Target, a LarC family nickel insertion protein from Candidatus Micrarchaeota: MIEECMLETNLDDISGEILGYTAERLLAEGAKDVCFIPIFAKKGRPGFMLQVICEKKDSRRLAAIIMEETGTLGVREVIFRKHIAKRKIKEVKTKFGKVRVKISETPGLNRVKPEYEDVRKISMKLKKPYREVYDEIVKSFQRQF

Starting design, a 63-residue minibinder: GLDPADRRPIAVPLRYFRDEDDRPVARFTIFYLYRSGSLSSEIHEHPAGNPELVSRYLALPDQ

This is the structural model for those sequences.
Amino acid sequence: MIEECMLETNLDDISGEILGYTAERLLAEGAKDVCFIPIFAKKGRPGFMLQVICEKKDSRRLAAIIMEETGTLGVREVIFRKHIAKRKIKEVKTKFGKVRVKISETPGLNRVKPEYEDVRKISMKLKKPYREVYDEIVKSFQRQF
Amino acid sequence: GLDPADRRPIAVPLRYFRDEDDRPVARFTIFYLYRSGSLSSEIHEHPAGNPELVSRYLALPDQ
Repeated sequence: MIEECMLETNLDDISGEILGYTAERLLAEGAKDVCFIPIFAKKGRPGFMLQVICEKKDSRRLAAIIMEETGTLGVREVIFRKHIAKRKIKEVKTKFGKVRVKISETPGLNRVKPEYEDVRKISMKLKKPYREVYDEIVKSFQRQF
Repeated sequence: GLDPADRRPIAVPLRYFRDEDDRPVARFTIFYLYRSGSLSSEIHEHPAGNPELVSRYLALPDQ
């Protein structure tokens, strides 16, 4: 179970340069994601809702940065749990040899991606187009799993 | 179909994140409204570190 924090505040009358600098500083200080969502603020004036994703341990420090750089008087904090795709790597025996395959498992859909370097080496060695090698590896995986 | 001469930008959400190589990226998503009432979007990504680009993109709906 992964526990993360979202910091959120509504902003108006802030220049794009300040928004950009603030986002860059937040990333440098450990934020995982910084979003500015266009909104219509009070009385229909254009503004942005700032959302910052971070680990809970960083939330107090990052909230202070938000207040300092934007001048907002308050930052909302929401602690949330995250459901993420399970990612694993399996070796698949193919007619080209063993190939590593990345598997991303989500409800209702599993995504399969052969490792770029493994496909590239096979493609160059056999003088076959990358996409042909890629597709054959995916077919081999689907037959085995 | 959708003629670029018949559209106007109406909103530009932006997102800062680290890519697969741990590099900071600024992503601007430009939403266009066409004269027909159709919507489209374009995604423009840049390395972070140029905050003047933010002002340029955010000015698009004001034109």

The site comprised the target's helical stretch from Gly16 to Ala28, its strand from Lys32 to Pro38, and Phe48. The binder's first strand paired with that strand, while a loop and helix lay against the helical stretch. All structures were computed, and changes in binding reflect a prediction model's assessment of each interface, not measurements. Each variant was compared with the reference, the best design up to then; substitutions always refer to the binder.

L14W was predicted to bind worse. In the binder's first strand, Leu14 had packed on target Phe36 and hydrogen bonded to it backbone to backbone. With tryptophan, the model could not place the binder reliably, suggesting that the indole was too bulky here.

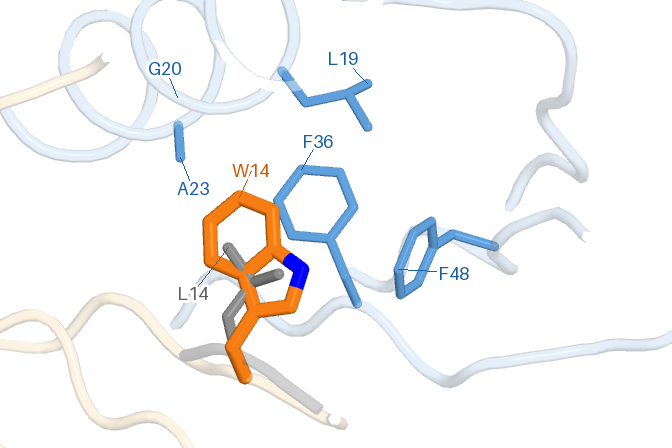
L14W near target Leu19, Phe36 and Phe48, with the old side chain gray, the new one orange and target residues blue. Each close-up shows one of several predicted models, with close polar atoms joined by dashes; only those that persist from model to model count as bonds in the text.

F17M lowered predicted affinity. Phe17, further along the same strand, had grazed target Leu27, Lys32 and Asp33, whereas methionine brushed only Leu27. Such faint contacts did little to explain the loss.

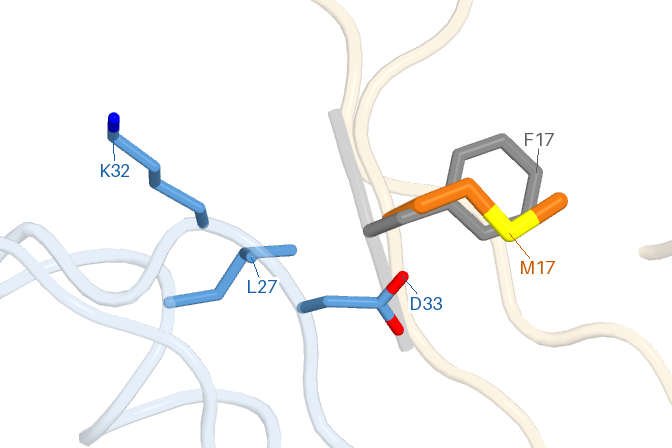
F17M beside target Leu27, Lys32 and Asp33.

R15Y+L58P ranked far worse and gave no dependable binding pose. The binder's Arg15 had formed a salt bridge with target Asp33 and packed on Cys35, while its helical Leu58 rested on target Phe48. Tyrosine lacks the charge and proline tends to break helices, so either could have been responsible.

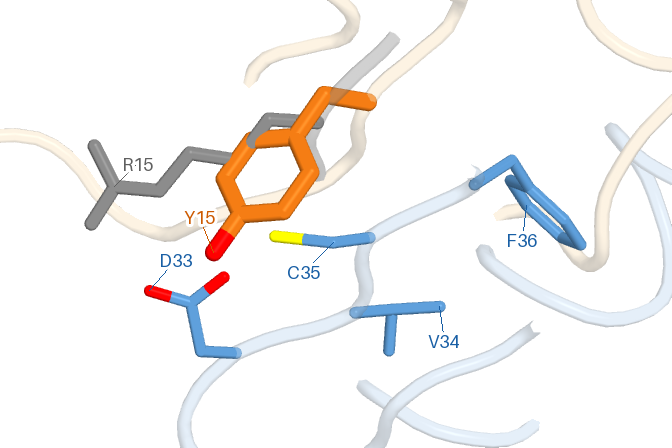
R15Y, laid onto the earlier design's pose, with target Asp33 through Phe36.

L14F+A48S left predicted affinity about the same. The binder's Phe14 kept the backbone bond and packing with target Phe36 and added Leu19 and Phe48, but its loop residue 48 drew back from target Glu24. Binder Arg18 gained target Leu27, while packing on target Cys35 and Glu17 was lost. Gains and losses may have cancelled.

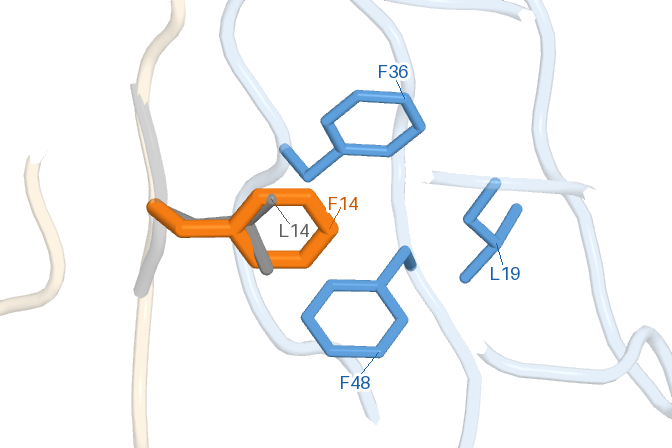
L14F among target Leu19, Phe36 and Phe48.

P13M was predicted to bind better and became the reference. Pro13, in the binder's first strand, had packed only on target Pro38; methionine extended to Cys35 and Ile37 as well. Its long, flexible side chain probably suited this nonpolar face of the target strand.

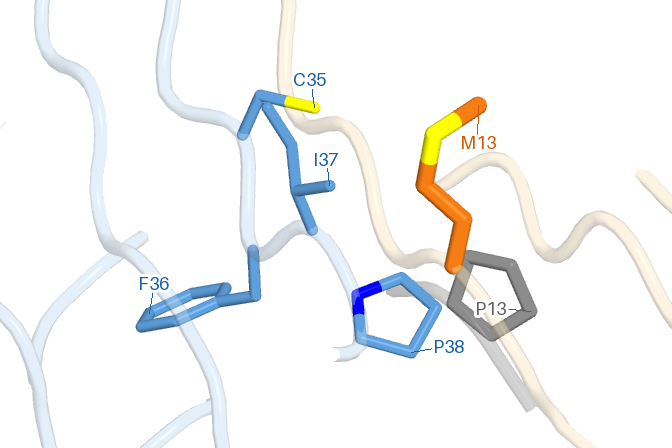
P13M alongside target Cys35 through Pro38.

With N50G, predicted affinity fell sharply. The backbone of binder Asn50 had hydrogen bonded to target Glu24. Glycine hardly reached that residue, binder Gly49 lost its own bond to it, and the helix contacts shifted. Since these were backbone bonds, asparagine probably served to hold the loop in shape.

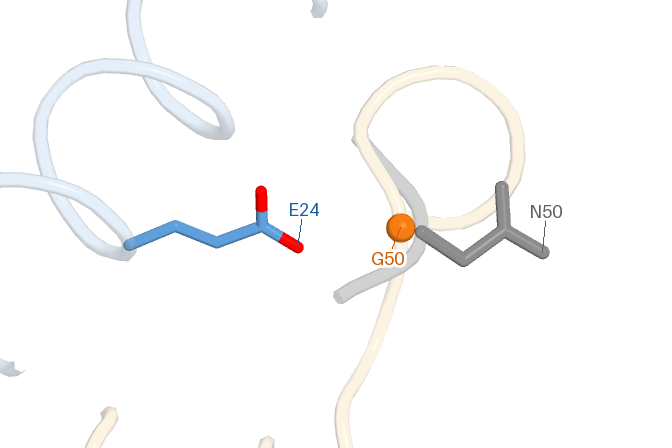
N50G next to target Glu24.

M13W was expected to hurt. Tryptophan retained methionine's packing on target Cys35 and Ile37 but not Pro38. Binder Ala11 also left Pro38, and binder Arg15 left Cys35, as though the rigid ring had nudged the strands apart.

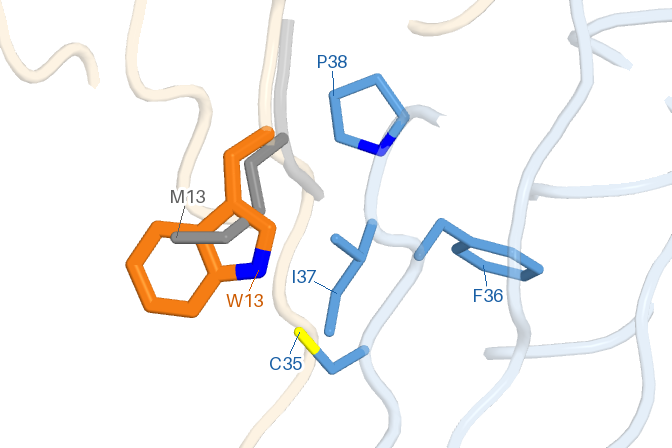
M13W alongside target Cys35 through Pro38.

L14I ranked better and was carried forward. Isoleucine met the same target residues as leucine in the reference, Phe36 and Phe48, and kept the backbone bond. Elsewhere, binder Tyr16 gained target Gly20, binder Ser55 bonded to the backbone of target Gly16, and binder Glu20 formed a salt bridge with target Lys102, although binder Arg15 lost Cys35. Beta-branched residues favor strands, so isoleucine may have steadied the pairing.

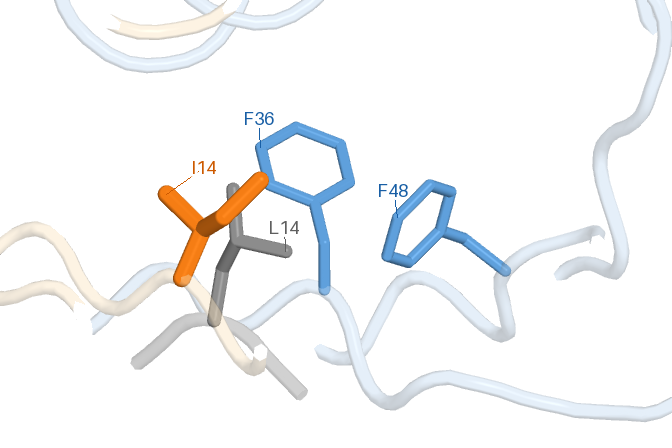
L14I with target Phe36 and Phe48.

E52K made little difference to predicted binding. On the binder's helix, Glu52 had only skimmed target Glu17. Lysine packed against it without forming a salt bridge, and binder Ser55 lost its bond to target Gly16. The complementary charge brought no evident benefit.

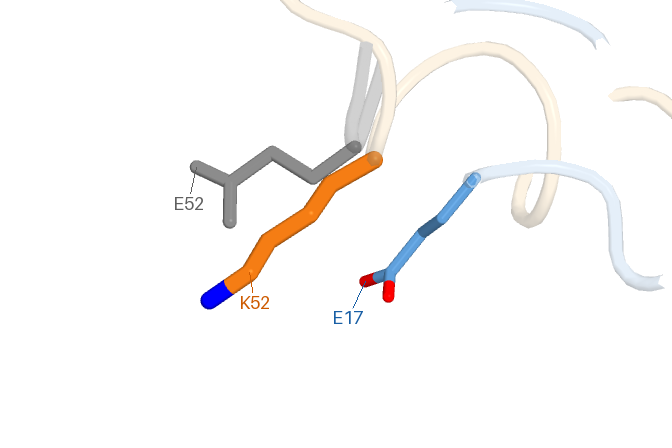
E52K near target Glu17.

R8K was predicted to be harmless, though no improvement. Neither basic residue made lasting contact with the target from this early strand position. Binder Arg15 regained target Cys35, while the salt bridge to target Lys102 disappeared, suggesting that this bridge was dispensable.

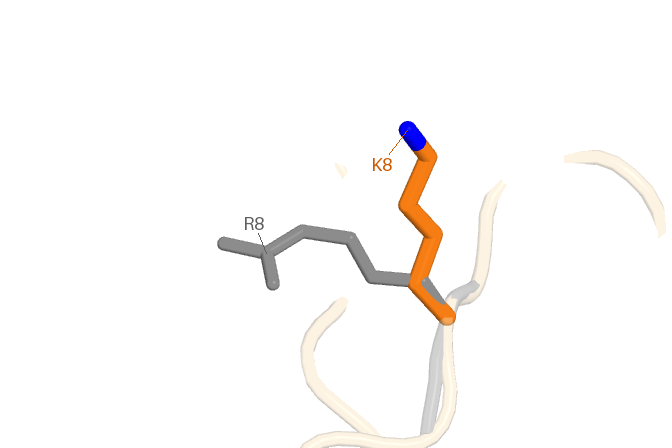
R8K, with the old binder laid onto the new pose and no target residue close enough to draw.

P9A+P61L raised predicted affinity and became the reference. Neither position touched the target consistently, before or after. Binder Val54 gained target Leu19, and binder Met13 lost target Ile37. Removing prolines from a strand and a helix may have regularized the fold, but the contacts did not explain the gain, and neither substitution was tried alone.

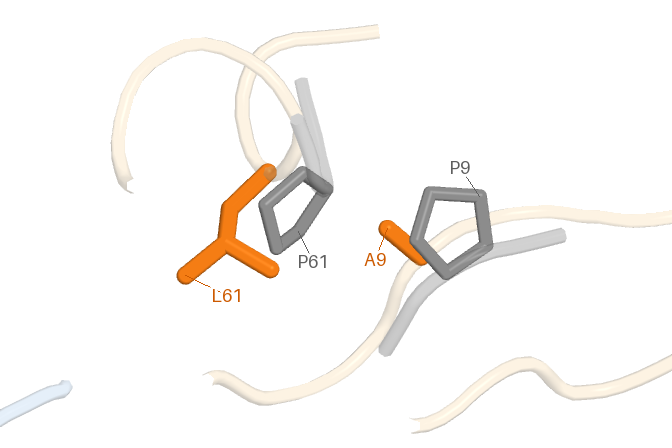
P9A+P61L, with no target residue close enough to draw.

Y16E+L58A was predicted to bind far worse, with no reliable placement on the target. Binder Tyr16 had covered target Gly20, Ala23 and Glu24 while pairing its backbone with Val34, and binder Leu58 had packed on target Phe48. Glutamate would put a negative charge near Glu24, and alanine would remove nonpolar bulk; their effects could not be separated.

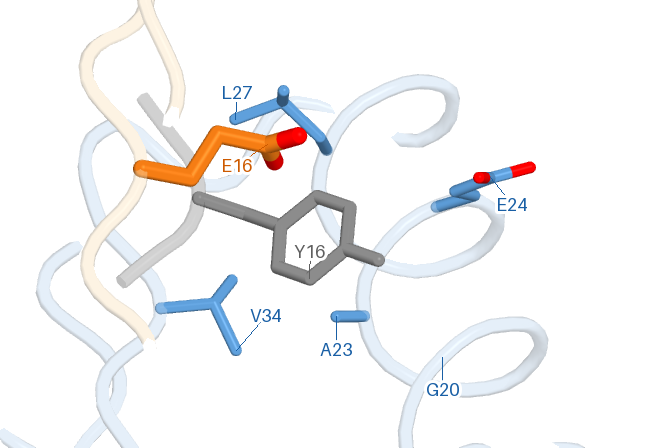
Y16E, laid onto the earlier design's pose, with target Gly20, Ala23, Glu24, Leu27 and Val34.

P51A ranked about level with the reference. Alanine in the binder's helix preserved proline's packing on target Gly20 and added Glu17. A small side chain seemed sufficient here, with no need for the ring.

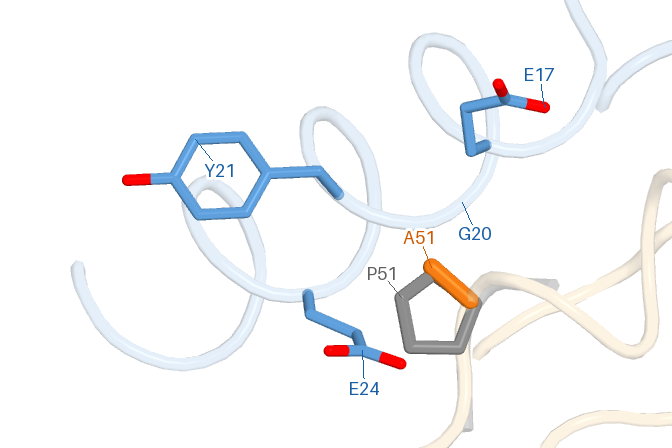
P51A facing target Glu17, Gly20, Tyr21 and Glu24.

M13V+D22N was predicted to be harmful. Binder Val13 kept target Pro38 but fell short of Cys35, which methionine had reached. Position 22, in the binder's second strand, made no persistent target contact either way. The shorter reach was a plausible cause, though it was not isolated.

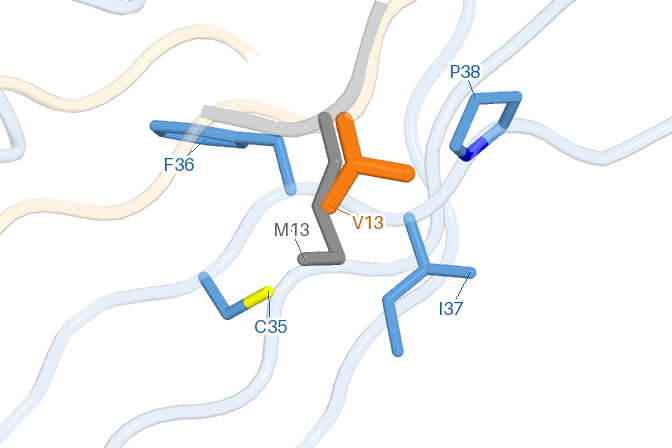
M13V alongside target Cys35 through Pro38.

Predicted affinity dropped with R18V+S55T. Binder Arg18 had packed on target Leu27, which valine merely grazed. On the binder's helix, Ser55 had hydrogen bonded to the backbones of target Gly16 and Glu17 and to the Glu17 side chain; threonine kept only the Glu17 backbone bond. A new salt bridge from binder Asp21 to target Lys113 apparently did not compensate, and either substitution could have contributed.

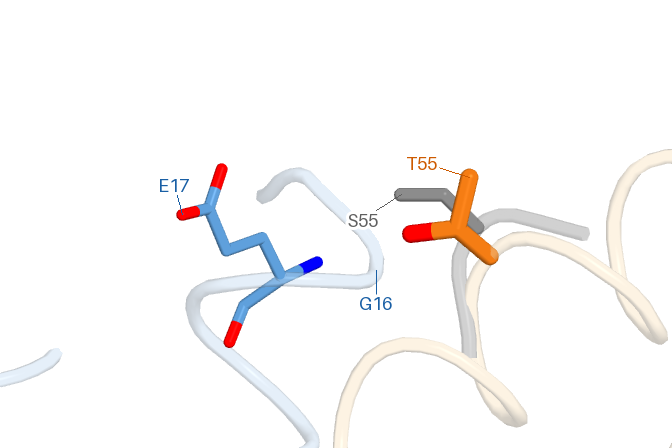
S55T beside target Gly16 and Glu17.

V54Q was expected to hurt badly. Val54, on the binder's helix, had packed on target Gly16 and Leu19; glutamine traded Leu19 for Gly20. Binder Tyr16 lost Gly20, and binder Ser55 lost its bond to the target's Glu17 backbone. The longer, polar side chain probably crowded a close fit between the helices.

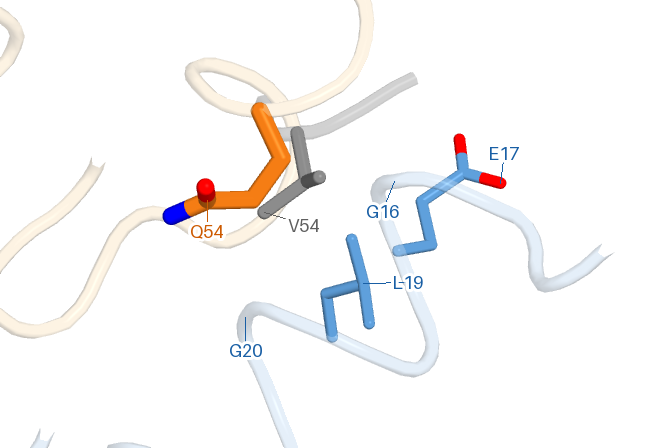
V54Q against target Gly16, Glu17, Leu19 and Gly20.

The best design carried P9A+P13M+L14I+P61L. It had a confidently modelled interface and was predicted to bind far better than the start.

Final sequence: GLDPADRRAIAVMIRYFRDEDDRPVARFTIFYLYRSGSLSSEIHEHPAGNPELVSRYLALLDQ

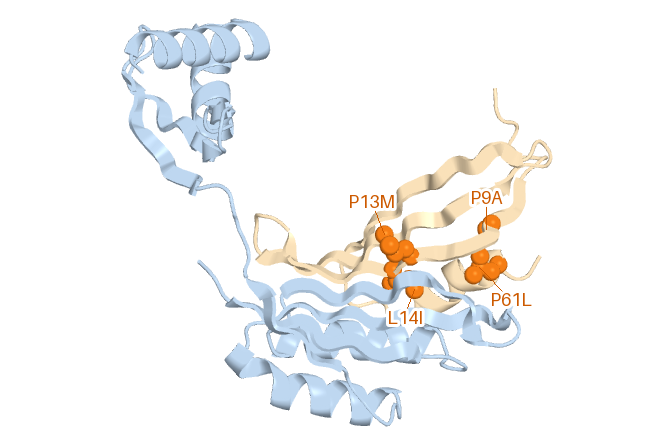
The final complex, with the target pale blue, the binder pale orange and side chains that differ from the start as orange spheres.

Overall, the predictions favored a binder strand paired with target Val34 and Phe36, with flexible methionine at binder position 13 over target Cys35 and Pro38, and isoleucine at 14 against target Phe36 and Phe48. They also favored Asn50 in the loop that bonded to target Glu24, compact nonpolar Val54 against target Gly16 and Leu19, and a small residue at 51 over target Gly20.

The preferred design retained binder Arg15 for target Asp33, Tyr16 over target Gly20 to Glu24, Arg18 on target Leu27, Ser55 bonding to target Gly16 and Glu17, and Leu58 on target Phe48, although these were only changed in pairs. Replacing the binder's prolines at 9 and 61 together was expected to help. The predictions argued against tryptophan at binder positions 13 or 14, methionine in place of Phe17, glycine at 50 and glutamine at 54.